Biochemist: The target is the DUF2288 domain-containing protein from Gammaproteobacteria, and the binder is an 88-residue minibinder.
Target sequence: MSVLDDPNLDLESRLNGQTGRIGWHELERYYARGVVRQVAKGLDLIAVGKAIIDNDQTQVEAWINNEQLRVPEDDQALAWHERNAELWALVIAPWVLVQEA
Starting binder, the first incumbent: QSSRRREIRKALDRAQLLHSGAYNIYKKKKEEEGDDDEEDDKLEKKLEEYLNAFSNAVSSGASDEEVMNYYKKFLETHAKLMERLKKR

A model of the two together, with the target as the first chain:
Amino acid sequence: MSVLDDPNLDLESRLNGQTGRIGWHELERYYARGVVRQVAKGLDLIAVGKAIIDNDQTQVEAWINNEQLRVPEDDQALAWHERNAELWALVIAPWVLVQEA
Amino acid sequence: QSSRRREIRKALDRAQLLHSGAYNIYKKKKEEEGDDDEEDDKLEKKLEEYLNAFSNAVSSGASDEEVMNYYKKFLETHAKLMERLKKR
């Protein structure tokens, strides 16, 4: 059992700055806290995470304005819930970035 | 809802991410580099206060003008802090 599969660890401990494939049922409590951000499929998830860490204001603003980095809509979250969708996830504390495969 | 509420929500999203990034850089310089500066401390505290004021104004239904004024002050404070942090 890898660290990524241990249900007793929070996501920050399990991912440790790496991407991982995580089921939506596990991500839902982070969505409820308002810390989930969805990254558009065409973007490099690691590059987005790095821009947030580096506080690249111009790039972060561009992605948000273009809807490439956004809070998932409730109907999207419901769809993921119904299928327990498996998403790429990256933790940039306190944020959890997610991306569809 | 209205396109105005969506734009304000996006502004709040931007502010939250920008504050998080600025705070991480500020904390790293203070804790890891021993770069303790009273003005940076004041700016970071004010940045957090403007973010909180912005968020509270949105949730309490304040006027769009009041909401966006807090956002403007947040951006000004963020720019001042980041300019100082990048110089060191």
């Amino acid at each position: 059992m890898s660290v990524l599969d241990d249900p007793n660890l929070d996501l920050e401990s399990r991912l440790n700055g790496q991407t991982g494939r995580i089921g939506w049922h596990e991500l839902e409590r982070y969505y409820a806290r308002g810390v989930v951000r969805q990254v558009a499929k065409g973007l490099d998830l690691i590059a987005v995470g790095k821009a947030i860490i580096d506080n690249d204001q111009t790039q972060v603003e561009a992605w948000i304005n273009n809807e490439q980095l956004r809070v998932p809509e409730d109907d999207q979250a419901l769809a993921w819930h119904e299928r327990n969708a498996e998403l790429w996830a990256l933790v940039i504390a306190p944020w959890v970035l997610v991306q569809e495969a | 809802q209205s396109s105005r509420r969506r734009e304000i929500r996006k502004a709040l999203d931007r502010a939250q991410l920008l504050h998080s990034g600025a705070y991480n850089i500020y904390k790293k310089k203070k804790e890891e580099e021993g770069d303790d500066d009273e003005e940076d401390d004041k700016l970071e505290k004010k940045l957090e206060e403007y973010l909180n004021a912005f968020s509270n104004a949105v949730s309490s239904g304040a006027s769009d003008e009041e909401v966006m004024n807090y956002y403007k002050k947040f951006l000004e404070t963020h720019a001042k802090l980041m300019e100082r942090l990048k110089k060191r």
Every verdict on binding here is a computed estimate read from a modelled interface, not a laboratory measurement. The first round is K10→I, on the binder's helix 1. What does swapping that charged side chain for an oily one do?

Structural biologist: It is predicted to diminish binding by a large margin, so the starting design remains the incumbent. The binder's K10 packs against the target's I64 and forms a salt bridge with E67, a loop residue. Isoleucine carries no charge to answer E67, which probably accounts for some of the loss. The model gives no trustworthy placement for I10, so its own contacts can't be read.

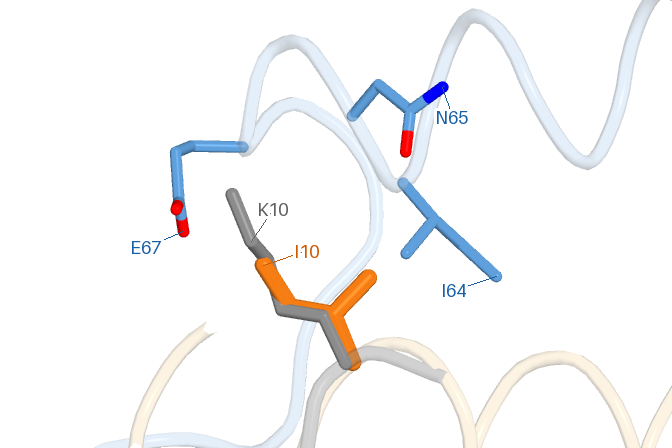
Close-up of K10→I, laid onto the earlier design's pose, with the old side chain gray, the new one orange and target residues I64, N65 and E67 blue. Dashes in these pictures mark polar contacts in a single prediction; the text follows the consensus of the predictions, so the two can differ.

Biochemist: Next is Q16→E, also on helix 1. The length stays similar, but a neutral side chain becomes negative. Where does it rank?

Structural biologist: Level with the incumbent, which stays. The binder's Q16 hydrogen-bonds to the target's R37 and packs on W95. E16 keeps the W95 contact and meets R37 through a salt bridge instead. One polar link to a positive residue seems to stand in for the other, with no net gain.

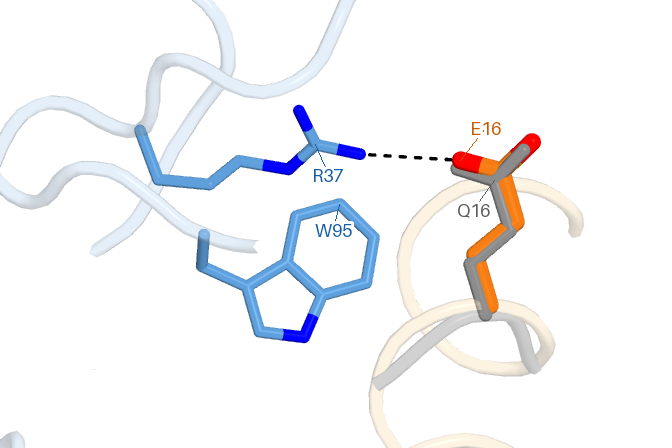
Close-up of Q16→E, with target residues R37 and W95.

Biochemist: S20→L is the following mutation, near the end of helix 1. It trades a small polar side chain for a larger greasy one.

Structural biologist: Computed binding goes down sharply, and the incumbent holds. S20 hydrogen-bonds to the target's W95 and packs against it. Leucine's side chain can't hydrogen-bond, so that link is lost, and its extra bulk may be unwelcome too. The model doesn't settle on a reliable position for L20.

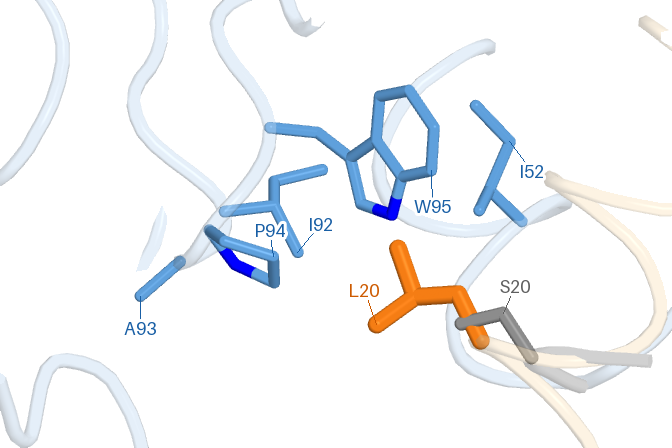
Close-up of S20→L, with target residues I52, I92, A93, P94 and W95.

Biochemist: Over to helix 3, with M82→H. Does an aromatic, polar side chain suit that spot?

Structural biologist: It scores below the incumbent, so M82 stays. That isn't what the contacts suggest. M82 packs on the target's N55, while H82 hydrogen-bonds to N55 and packs on both N55 and Q57. Elsewhere, the binder's R14 gains a salt bridge with E61 and H78 packs on Q57. The contacts leave the drop unexplained, a reminder that a longer contact list needn't mean stronger predicted binding.

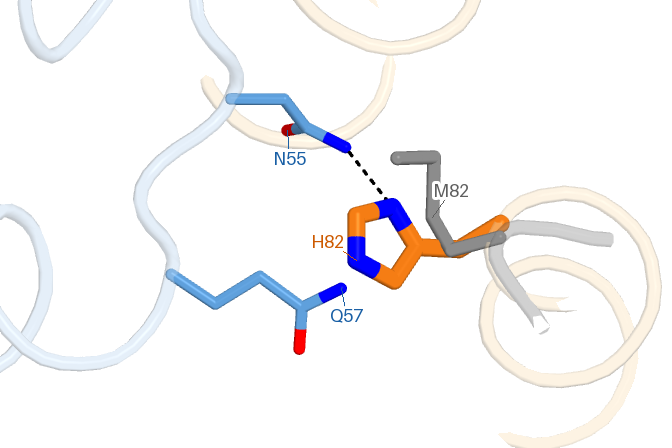
Close-up of M82→H, with target residues N55 and Q57.

Biochemist: G21→W puts the largest side chain where there was none, at the end of helix 1.

Structural biologist: Predicted binding is weaker, and G21 stays in the incumbent. The glycine makes only marginal contact with the target's I52 and N55. The likeliest trouble is size, since an indole has to find room beside them. The model offers no dependable placement for W21, so that remains an inference.

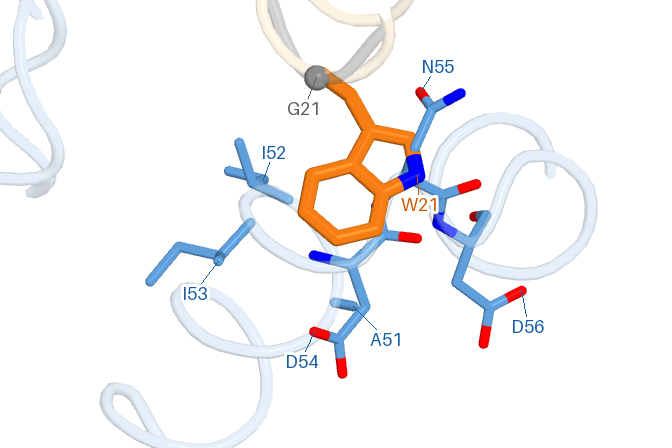
Close-up of G21→W, laid onto the earlier design's pose, with target residues A51, I52, I53, D54, N55 and D56.

Biochemist: Back to position 10, this time with K10→F, an aromatic ring in place of the lysine.

Structural biologist: This one ranks far lower, and the incumbent keeps its lysine. As with isoleucine, the salt bridge to the target's E67 has no replacement, because phenylalanine is uncharged. F10 has no well-defined position in the model either.

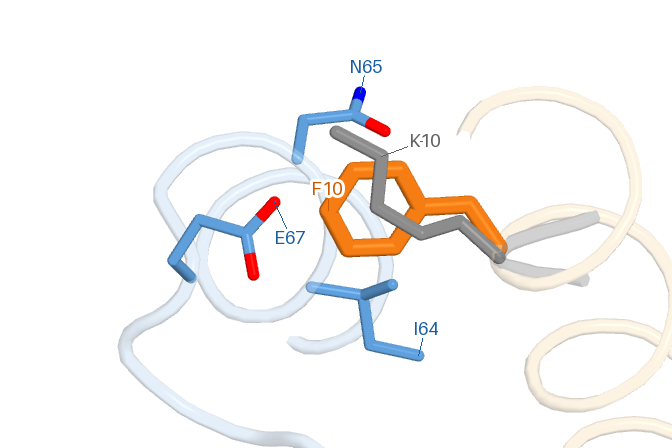
Close-up of K10→F, laid onto the earlier design's pose, with target residues I64, N65 and E67.

Biochemist: Now D13→L, one helical turn along from K10. An acid gives way to a hydrophobic side chain.

Structural biologist: It is predicted to boost binding by a large margin, and D13→L becomes the new incumbent. D13 has a salt bridge with the target's R37. L13 gives that up and packs on R37, I64 and R70 instead. Broader hydrophobic packing seems to be worth more here than a single charge pair. Around it, the binder's K10 now also packs on N65, H78 packs on Q57, and R14 exchanges its hydrogen bond to N65 for a salt bridge with E61.

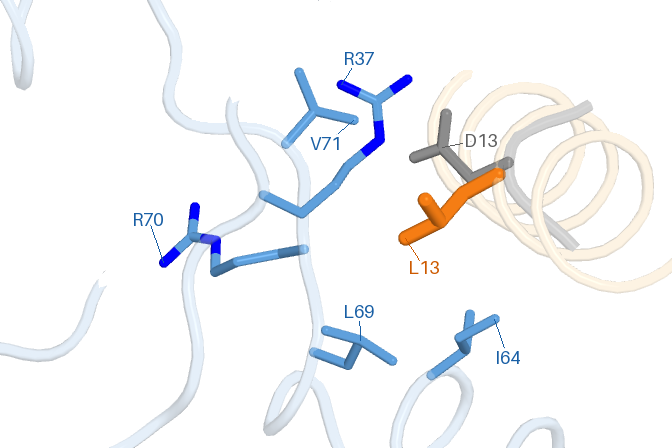
Close-up of D13→L, with target residues R37, I64, L69, R70 and V71.

Biochemist: With L13 in place, K10→L is tried. Does leucine fare differently from the other uncharged side chains?

Structural biologist: No, it scores far below the incumbent, which is unchanged. In this design K10 packs on the target's I64, N65 and E67, its side chain hydrogen-bonds to the backbone of N65, and it keeps the salt bridge with E67. Leucine can make neither polar link. The model can't place L10 with any assurance.

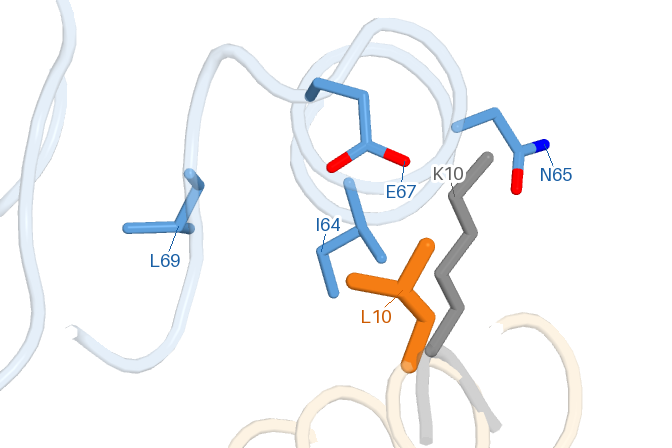
Close-up of K10→L, laid onto the earlier design's pose, with target residues I64, N65, E67 and L69.

Biochemist: L17→F comes next, in the middle of the helix 1 face. Both side chains are hydrophobic, but the new one is a bulkier ring.

Structural biologist: Computed binding goes down, so L17 is kept. Leucine packs on the target's I52, V60, L69 and W95, while F17 reaches only I52 and V60. On helix 3, H78 loses its contacts with N55 and Q57, and M82 loses N55. The ring's different size and shape probably fit this pocket less well.

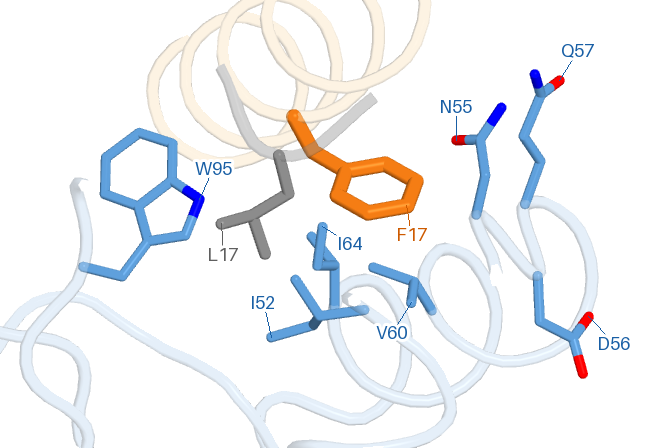
Close-up of L17→F, with target residues I52, N55, D56, Q57, V60, I64 and W95.

Biochemist: Position 16 returns with Q16→D, an acid again but on a shorter side chain than glutamate.

Structural biologist: Predicted binding is much weaker, and the incumbent retains Q16. D16 has a salt bridge with the target's R37 and packs on W95, the same contacts listed for E16, which came out level in the earlier background. The contacts therefore don't explain the fall. Aspartate's shorter reach is a possible cause, no more than that.

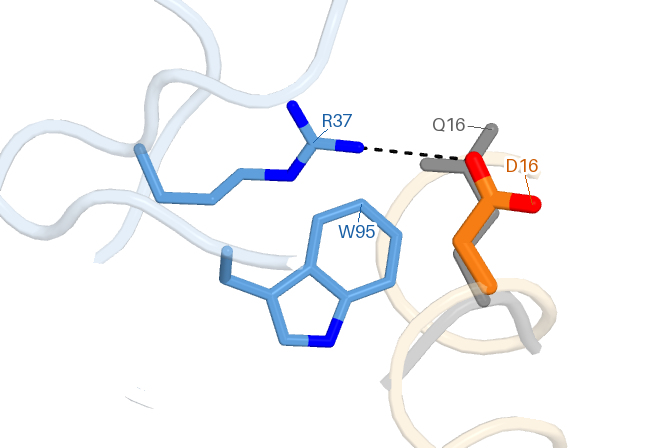
Close-up of Q16→D, with target residues R37 and W95.

Biochemist: L13→Y revisits the position that now holds leucine, bringing in a larger aromatic with a hydroxyl.

Structural biologist: It ranks far below the incumbent, and L13 stays. The leucine packs on the target's R37, I64 and R70. Tyrosine is bulkier and more polar, so it may not fit the same space, but the model shows no settled position for Y13 that would confirm this.

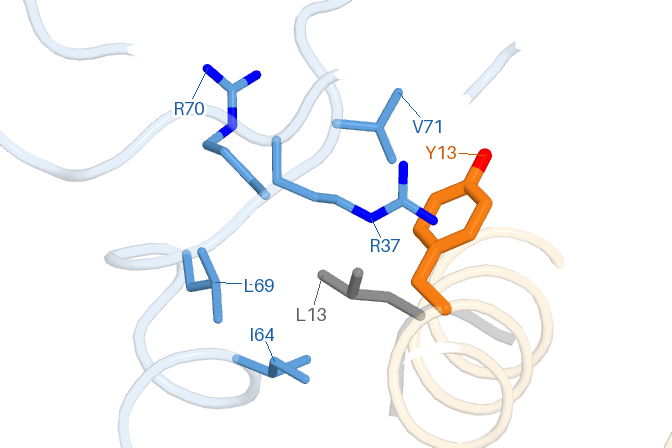
Close-up of L13→Y, with target residues R37, I64, L69, R70 and V71.

Biochemist: Beside it, R14→L removes a positive charge and adds a hydrophobic side chain.

Structural biologist: Predicted binding is stronger, and the incumbent now carries both L13 and L14. R14 packs on the target's E61 and forms a salt bridge with it. L14 loses the charge pair but packs on V60, E61 and I64, which suggests that hydrophobic contact pays better here. The change comes out ahead even though H78 no longer packs on Q57.

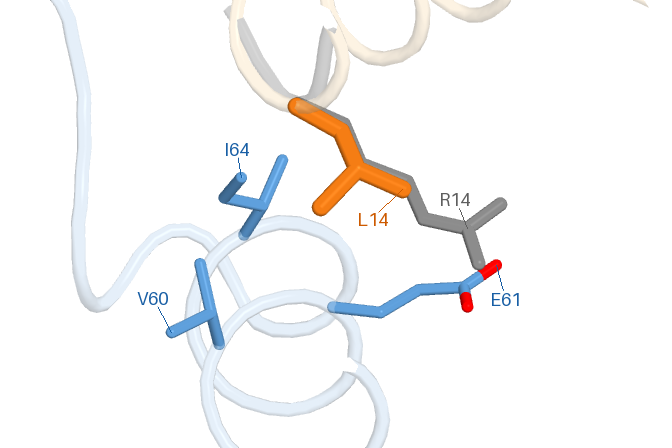
Close-up of R14→L, with target residues V60, E61 and I64.

Biochemist: L18→M, on the same helix, swaps one hydrophobic side chain for a more flexible one.

Structural biologist: There is next to no change, so the incumbent stands. L18 packs on the target's Q57. M18 does the same and adds V60, while H78 gains a hydrogen bond to Q57. Those extras bring no predicted benefit, but the position evidently tolerates another uncharged, oily side chain.

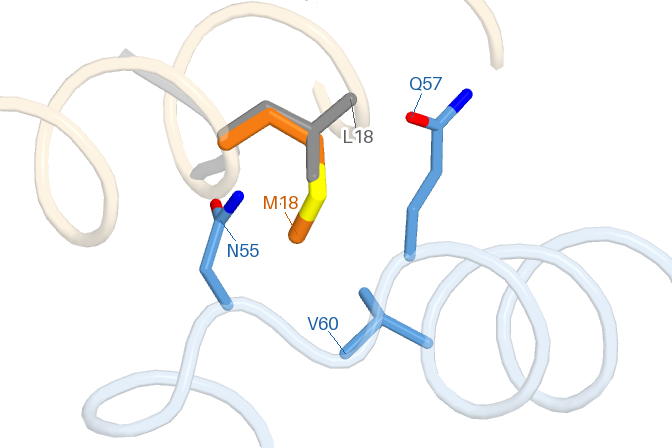
Close-up of L18→M, with target residues N55, Q57 and V60.

Biochemist: And L18→R, long and positively charged?

Structural biologist: That is predicted to diminish binding severely, and L18 remains. A charge probably suits the place where leucine packs on Q57 poorly. R18 has no firm position in the model, so any new partner is unknown.

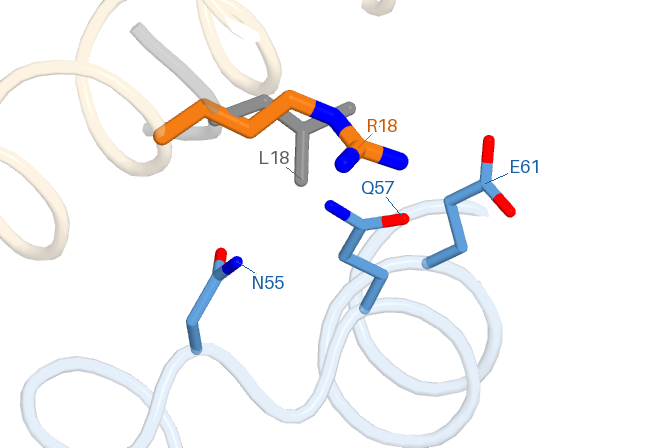
Close-up of L18→R, with target residues N55, Q57 and E61.

Biochemist: K10→L gets a second trial, now with L14 alongside L13.

Structural biologist: It scores below the incumbent again, though by less than in the previous background, and K10 stays. This time the leucine can be placed: it packs on the target's I64 but loses N65 and the salt bridge with E67. The binder's R6 picks up a hydrogen bond to the backbone of N65, which may soften the loss. L17 also loses its contact with I52.

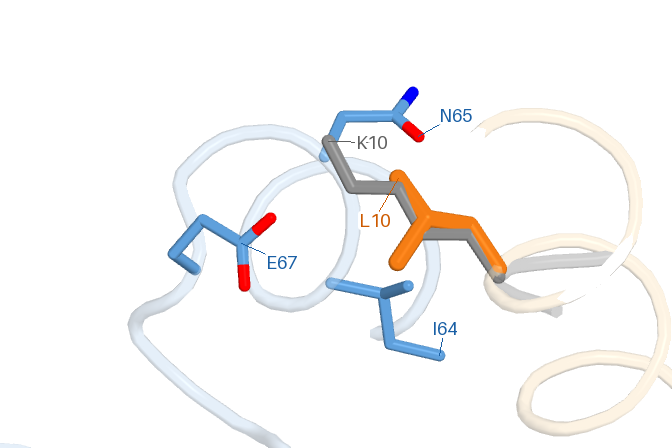
Close-up of K10→L, with the old binder laid onto the new pose and target residues I64, N65 and E67.

Biochemist: L75→E moves to helix 3 and turns a hydrophobic side chain into an acid.

Structural biologist: Computed binding drops steeply, and the incumbent is unchanged. L75 only grazes the target's Q57, and E75 holds no lasting contact with the target. So little contact at the start can't account for so large a fall, and the cause stays open.

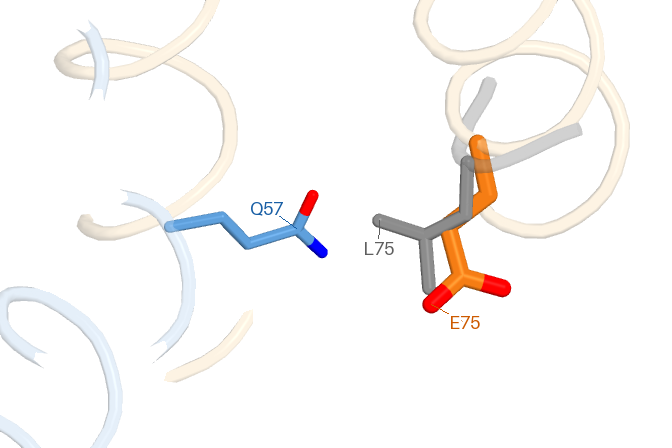
Close-up of L75→E, with target residue Q57.

Biochemist: L18→D puts a short, negative side chain at position 18.

Structural biologist: It ranks far lower, and the incumbent keeps L18. Arginine and aspartate carry opposite charges and both do badly here, so charge itself, rather than its sign, looks like the problem. D18 has no reliable placement either.

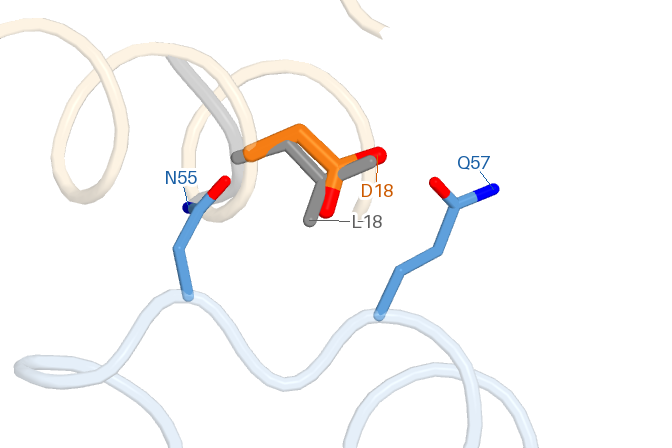
Close-up of L18→D, laid onto the earlier design's pose, with target residues N55 and Q57.

Biochemist: Which design is left as the overall best?

Structural biologist: The starting design with D13→L/R14→L, which is predicted to bind far better than the original.
Final binder sequence: QSSRRREIRKALLLAQLLHSGAYNIYKKKKEEEGDDDEEDDKLEKKLEEYLNAFSNAVSSGASDEEVMNYYKKFLETHAKLMERLKKR

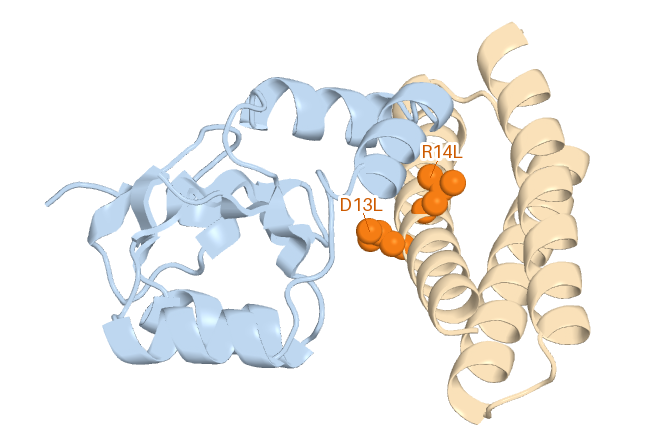
The whole final complex, with the target pale blue, the binder pale orange and the side chains that differ from the start shown as orange spheres.

Biochemist: So what does this target want from a binder?

Structural biologist: The predictions favor a mostly hydrophobic helix 1 with a few polar contacts around it. Leucines at 13 and 14 cover the target's I64, V60 and the carbon-rich parts of R37, R70 and E61. Each improved the prediction when added alone to the incumbent, but tyrosine at 13 did not serve. L17 sits among I52, V60, L69 and W95, and phenylalanine is a poorer predicted match. Position 18, against Q57, accepts leucine or methionine but neither charge tried.

Biochemist: And the polar positions?

Structural biologist: Position 10 favors lysine, which answers E67 and N65; isoleucine, phenylalanine and leucine all cost predicted binding. Position 16 favors a side chain that reaches R37 while resting on W95. Glutamine serves, glutamate looked equal before L13 was present, and aspartate is disfavored. S20 is best kept small and polar beside W95, and G21 is best not replaced with tryptophan. On helix 3, the predictions favor keeping M82 over histidine and L75 over glutamate, though the contacts explain neither preference.